# Designing a minibinder against DNA gyrase subunit A

The target is DNA gyrase subunit A from Micrococcaceae, possibly just one domain of it.

Target sequence: MDEDERHARDELATLEALLQAMDRRDEMFRVVDDSETVDEAIRRVGQLLGIGAVSSRAVIDLQVRRFTGGQRRAMASRAGELRSMLLDAR

Starting binder, a 94-residue minibinder: PSKEELRNEAINEAQDGGVALAKKFEEEGLLSKEDEDALFEMSKSLNKAFYENPGLPISDVIKMVKKEILKKIKNPKIKKAAKEVFDELIKKYS

A model of the two together, with the target as the first chain:
């Protein structure tokens, strides 16, 4: 796997983690509300969403403005582009 | 796009770029906690710098944050990679 392809897979995984968090926002905020520390929230959100610690930290740092319809659609569109590029890798 | 929209786009790209580097270097076994924290600070520092410097061109603010963040990164490979992320942002928003 070359460097560009690996970078695309990592970016896609991050975007998918953020999009899943947005889809499951009520569950995520319940977990965060029940957590005493940011580190605990990162661990528990990672368990909730089935994602690694770095991706979970990215979810916890997600700015609320990225939940707007336009920002969310842009993220989904970029994820689609990356999926398409990775399928067409020759 | 408005200046505010361009600022938000730059912040998003800094966040996504920093996270991508953190994932890469974690996979390689090279990511210290201190360097991870610096990579996650890229977007936060940029957001704060835009708030504190509303009259400066976007690329000038990115240059300020680049200097601040690179000082915090200890591993030279990670520092070089982060420099490249910032340089691309500076070029895009120049």
């Amino acid at each position: 796997m070359d460097e560009d392809e690996r970078h695309a897979r990592d970016e896609l995984a991050t975007l998918e983690a953020l999009l899943q968090a947005m889809d499951r926002r009520d569950e995520m905020f319940r977990v965060v509300d029940d957590s005493e520390t940011v580190d605990e929230a990162i661990r528990r959100v990672g368990q909730l969403l089935g994602i690694g610690a770095v991706s979970s930290r990215a979810v916890i740092d997600l700015q609320v403005r990225r939940f707007t319809g336009g920002q969310r659609r842009a993220m989904a569109s970029r994820a689609g582009e990356l999926r398409s590029m990775l399928l067409d890798a020759r | 796009p408005s200046k505010e929209e361009l600022r938000n786009e730059a912040i998003n790209e800094a966040q996504d770029g920093g996270v991508a580097l953190a994932k890469k270097f974690e996979e390689e076994g090279l990511l210290s906690k201190e360097d991870e924290d610096a990579l996650f600070e890229m977007s936060k520092s940029l957001n704060k710098a835009f708030y504190e410097n509303p009259g400066l061109p976007i690329s000038d603010v990115i240059k300020m944050v680049k200097k601040e963040i690179l000082k915090k990164i200890k591993n030279p490979k990670i520092k070089k990679a982060a420099k490249e992320v910032f340089d691309e942002l500076i070029k895009k928003y120049s």

Every structure and outcome here is a computer prediction, and none comes from a lab measurement.

## Around the target's V54

The first variant, F40W, brings a large predicted loss. In the starting design, F40 on the binder's helix 2 rests against the target's V54, R57 and A58. With tryptophan there, the complex no longer has a reliable predicted arrangement, so there are no new contacts to compare. The larger double ring may simply not fit the space that phenylalanine occupies. The starting design remains the incumbent, the best design so far and the base for the next variant.

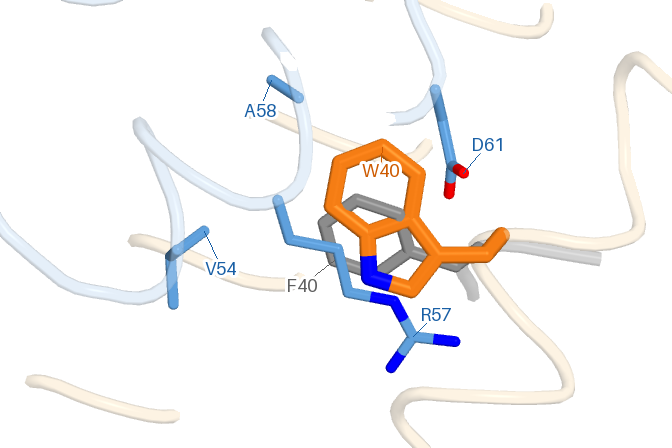
F40W up close, with the old side chain in gray, the new one in orange and target residues V54, R57, A58 and D61 in blue. In every panel, a dashed line is a polar contact in that particular model; the text follows the consensus of the predictions, so the two can differ.

A22R, on helix 1, also produces a large predicted loss and is dropped. The original alanine only grazes the target's V54, and the arginine variant cannot be placed on the target with confidence. A long, charged side chain plausibly crowds a spot that suits a methyl group. A residue that makes little contact does not necessarily have room to grow.

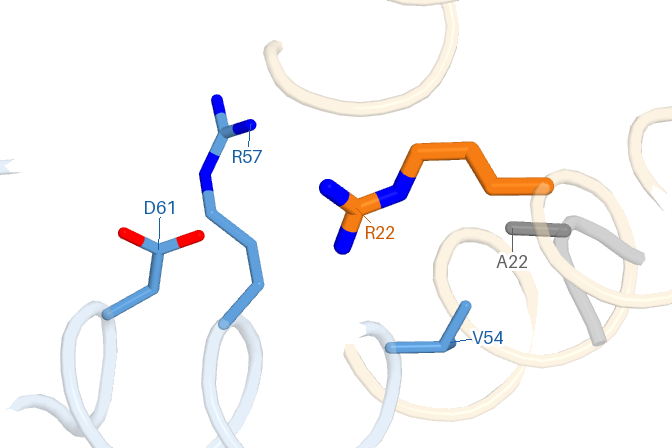
A22R beside the target's V54, R57 and D61.

## The middle of helix 1

D16E gives a predicted gain and becomes the incumbent. Both aspartate and glutamate form a salt bridge with the target's R66, but glutamate is one carbon longer and may meet the arginine at a more comfortable angle. The gain comes despite apparent costs: the new side chain sits near the target's negatively charged E11, and the binder's E28 loses its salt bridge to target R6.

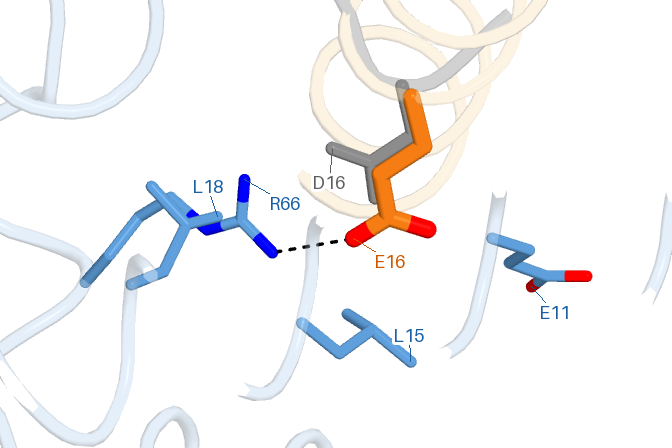
D16E with the target's E11, L15, L18 and R66.

Next comes a pair on helix 1, I11V/G17N, for a predicted gain, and both mutations are carried forward. Binder position 11 brushes the target's Q63 and R65 whether it is isoleucine or valine. Position 17 changes more. Glycine has no consistent contact, whereas asparagine lies against the target's H7 and hydrogen bonds to it. The binder's A20 also settles against target D10. The H7 contact is a tempting explanation, but neither mutation is tested alone, so the credit belongs to the pair.

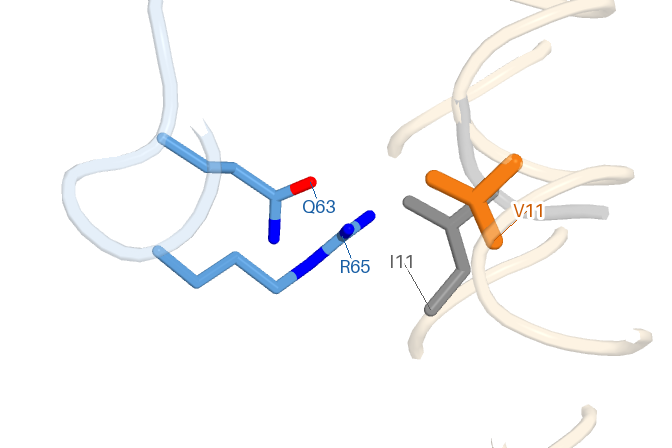
I11V near the target's Q63 and R65.

With K23L, the result is a predicted gain and a new incumbent. Leucine touches the same target residues as lysine, D10 and V54. The lysine has no salt bridge to D10 to give up, so its job here is probably packing, which a branched hydrocarbon can do without bringing a charge into the interface. Nearby, the binder's E27 gains a salt bridge to target R9, while its K24 comes close to the like-charged target R6.

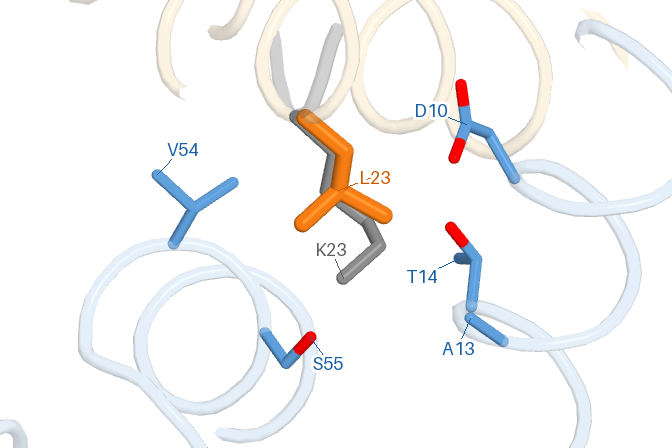
K23L among the target's D10, A13, T14, V54 and S55.

## The target's R65 and R6

N8L, early in helix 1, makes no real difference to the prediction and is not kept. Asparagine lies against the target's R65 and makes a hydrogen bond to it involving the backbone. Leucine preserves only the packing. R65 also swaps partners on the binder, losing a hydrogen bond from N12 and gaining one from N47, which may help even things out.

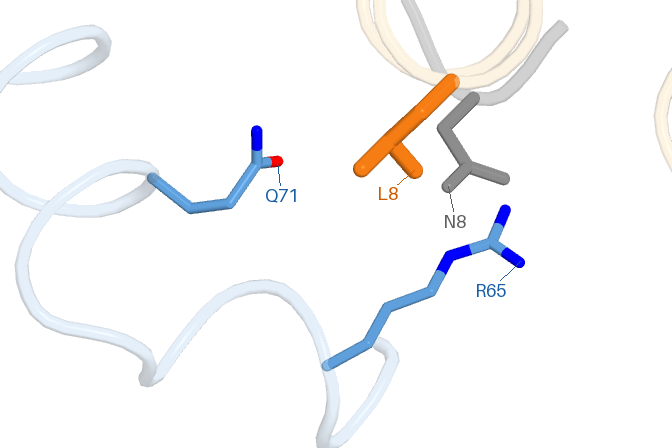
N8L alongside the target's R65 and Q71.

N8E comes out level with the incumbent too, so asparagine stays. An acid beside an arginine could form a salt bridge, but none appears. Like leucine, glutamate just leans on the target's R65 without the original hydrogen bond. Amide, hydrocarbon and acid all fare alike, suggesting that this position is undemanding.

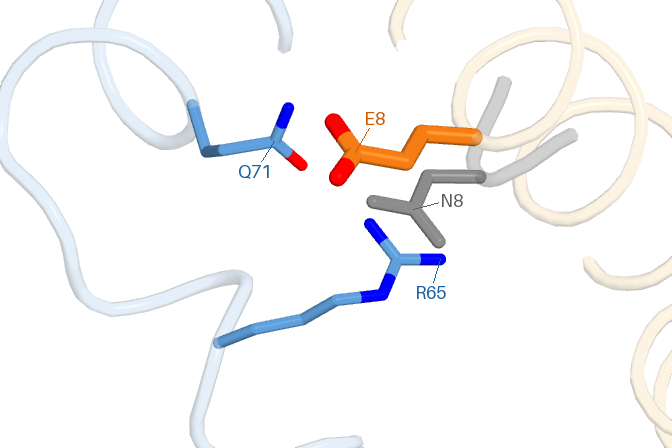
N8E alongside the target's R65 and Q71.

Farther along helix 1, K24R yields a predicted gain and takes over as incumbent. Lysine forms a salt bridge with the target's E3 while sitting near the positive charge of target R6. Arginine keeps both relationships and also packs against R6. Its broad, flat guanidinium group can lie against another arginine despite their shared charge, and this added contact may explain the gain. Elsewhere, the binder's E84 moves near the similarly charged target E3.

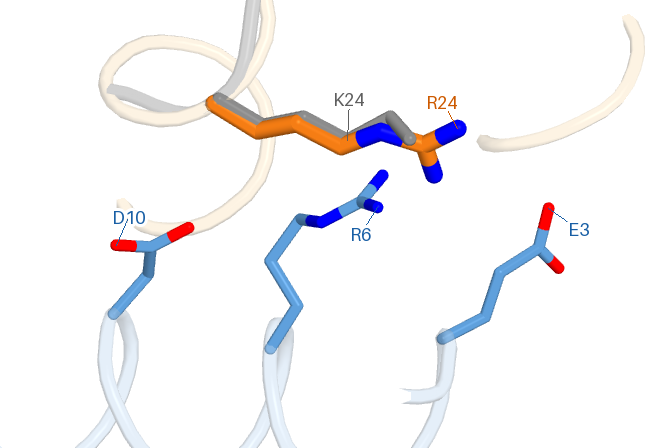
K24R with the target's E3, R6 and D10.

## The target's R57, Q63 and R65

On helix 2, E36A leaves the prediction essentially unchanged and is set aside. Glutamate makes a salt bridge to the target's R57, which alanine hardly reaches. That bridge appears dispensable, perhaps because the binder's neighboring D37 pairs with the same arginine.

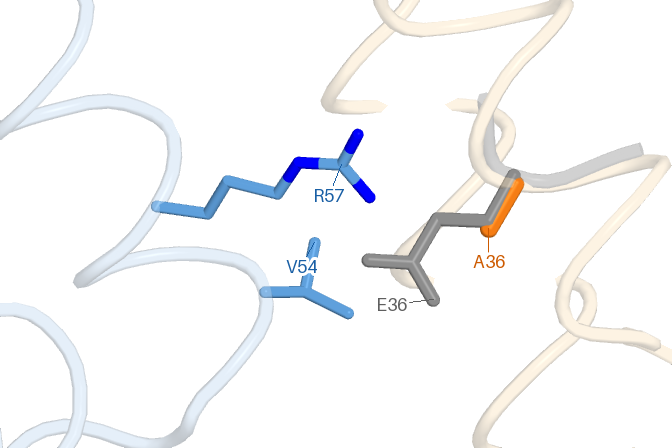
E36A near the target's V54 and R57.

Back on helix 1, V11E registers neither a predicted gain nor a loss, and valine remains. Glutamate turns a glancing contact with the target's Q63 and R65 into a salt bridge with R65. However, the binder's N12 loses its hydrogen bond to target Q71, and its Q15 loses one to the backbone of target A58. These changes may cancel out.

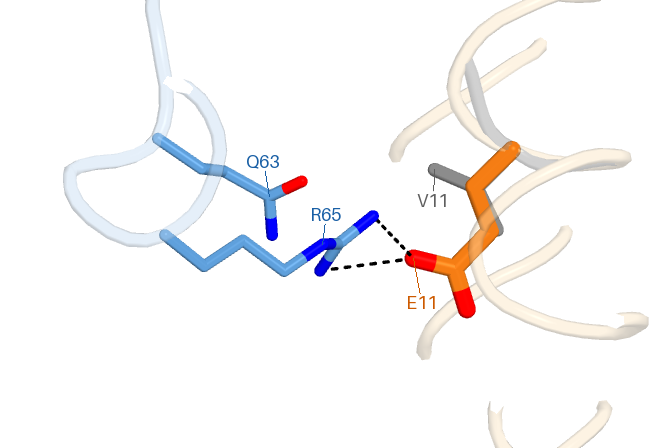
V11E beside the target's Q63 and R65.

F40M leads to a large predicted loss, so the incumbent stands. Methionine still meets the target's R57 and A58 but no longer packs against V54, and new packing between the binder's K44 and target D61 does not compensate. Both a bulkier ring and a slimmer, flexible chain have now fared badly here. The site seems to call for phenylalanine's particular size and flat shape, beyond mere hydrophobicity.

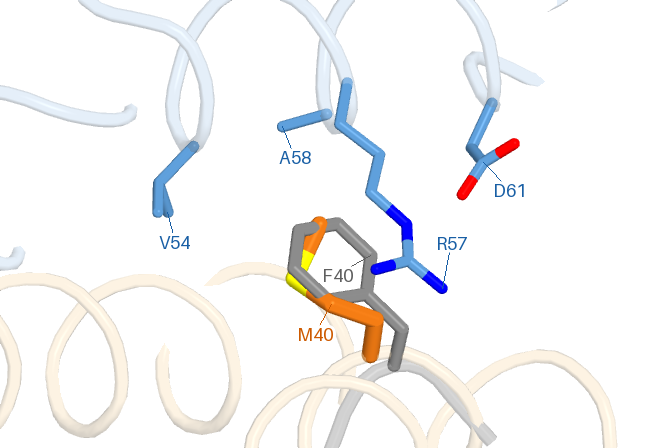
F40M against the target's V54, R57, A58 and D61.

For N47E, on helix 2, the prediction holds about steady, and the mutation is left behind. Asparagine only skims the target's Q63, while glutamate hydrogen bonds to it and forms a salt bridge with target R65. As with V11E, the binder's Q15 loses its hydrogen bond to the backbone of target A58. That trade may offset the benefit, and solvent-exposed salt bridges often contribute little because water competes for both charges.

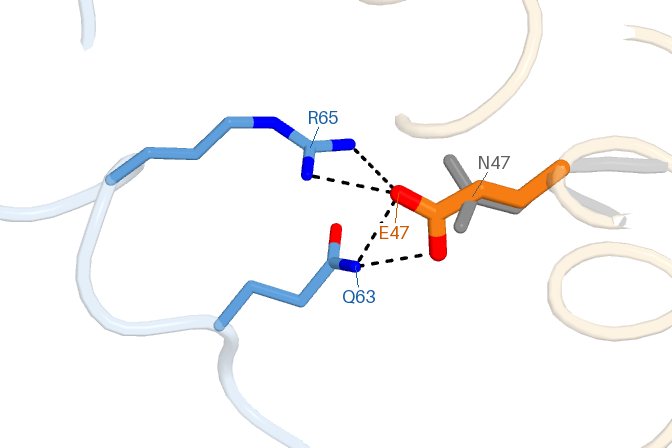
N47E beside the target's Q63 and R65.

E36P results in a large predicted loss and is discarded. Proline gives up the salt bridge to the target's R57 and retains only a faint contact, while the binder's K33 is no longer close to that arginine. Alanine loses the same bridge at no apparent cost, so the likelier cause is the backbone. Proline lacks the amide hydrogen needed for helical hydrogen bonding and could distort helix 2 about a turn before F40.

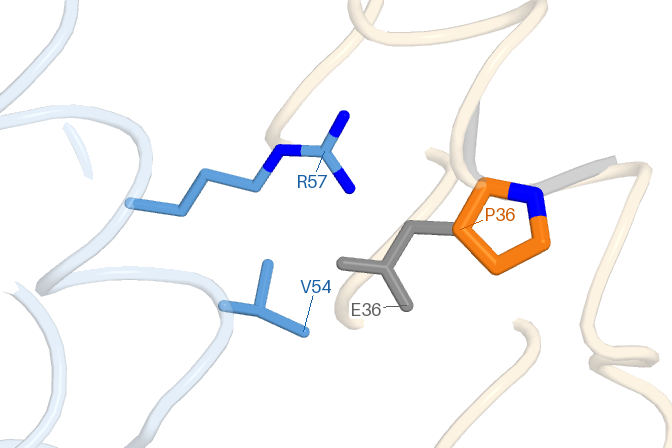
E36P near the target's V54 and R57.

## Along the face of helix 1

E26Y comes with a predicted loss, and glutamate is retained. Both side chains pack against the target's V54, so the contacts do not explain the difference. The aromatic ring finds no additional partner on the target.

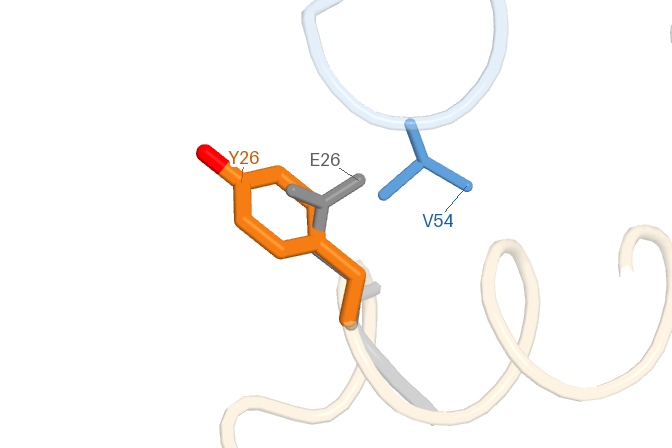
E26Y next to the target's V54.

Q15F delivers a predicted gain and becomes the incumbent. In the previous incumbent, glutamine hydrogen bonds to the target's R66 and the backbone of its A58. Phenylalanine gives up those bonds and nestles against target L18, A58, D61 and L62. With its leucines and alanine, this patch is largely nonpolar, and covering it with a ring is probably worth more than the lost hydrogen bonds. The binder's E84 also ceases to sit near the like charge of target E3.

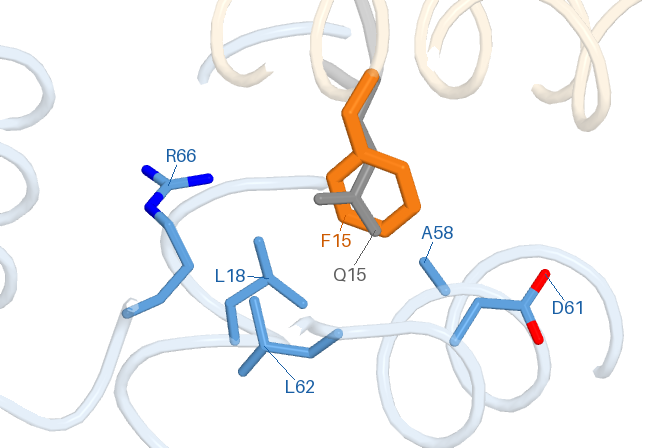
Q15F among the target's L18, A58, D61, L62 and R66.

The pair L21Q/K44L shows a predicted loss, and neither mutation is kept. On helix 1, leucine's packing against the target's H7 gives way to a hydrogen bond from glutamine. On helix 2, lysine's salt bridge to target D61 disappears, and the replacement leucine makes no lasting contact. Either change could be responsible, or both, and this variant cannot separate them.

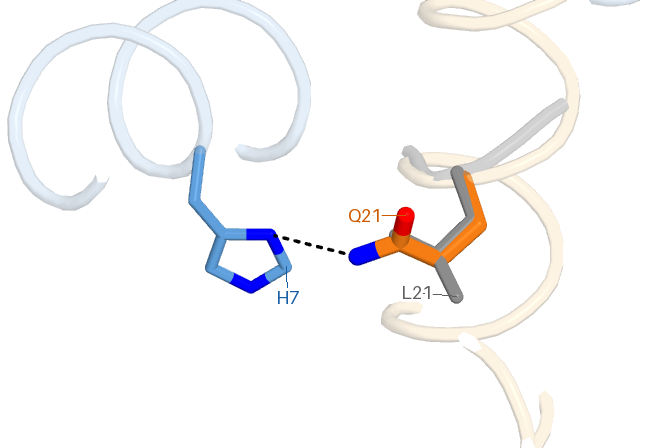
L21Q next to the target's H7.

## The assembled interface

The best design overall is the incumbent established by Q15F. It carries I11V/Q15F/D16E/G17N/K23L/K24R, all on helix 1. It represents a large predicted gain over the starting design, and its interface is modelled with confidence.

Final binder: PSKEELRNEAVNEAFENGVALALRFEEEGLLSKEDEDALFEMSKSLNKAFYENPGLPISDVIKMVKKEILKKIKNPKIKKAAKEVFDELIKKYS

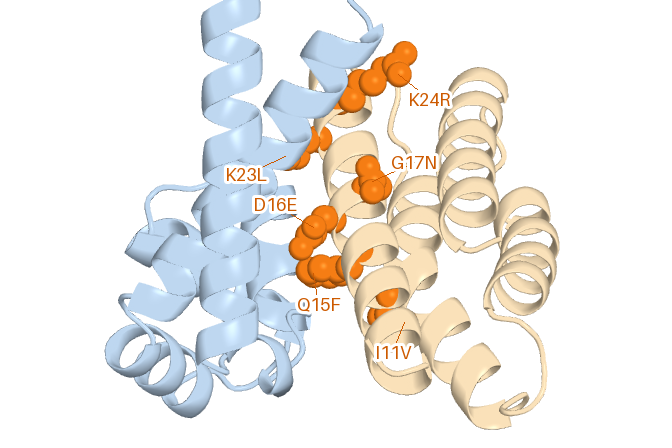
The whole final complex, with the target in pale blue, the binder in pale orange and side chains that differ from the start as orange spheres.

## What this target wants from a binder

The predictions favor well-fitted nonpolar side chains over the target's hydrophobic patches. On the binder, that means phenylalanine at 15 against target L18, A58 and L62, leucine at 23 against D10 and V54, and phenylalanine at 40 across V54, R57 and A58. The binder's V19 adds packing on target T14 and A58, though it is never varied.

Around this packing, the predictions favor long charged side chains in specific places: glutamate at binder position 16 for the target's R66, and arginine at 24 to pair with target E3 and lie against R6. The binder's N17 and L21 meet target H7, and its K44 pairs with target D61. All are reasonable to keep, although the evidence for them comes only from paired mutations. The binder's N12, E27, E28 and D37 supply further polar contacts whose importance is untested.

Binder positions 8, 11 and 47 appear tolerant, and extra salt bridges to the target's R65 bring no predicted benefit. Position 36 can do without its charge but apparently needs a helix-friendly residue. The predictions argue against proline there, arginine in place of the small A22, tyrosine at 26, the L21Q/K44L combination, and replacing F40 with either tryptophan or methionine.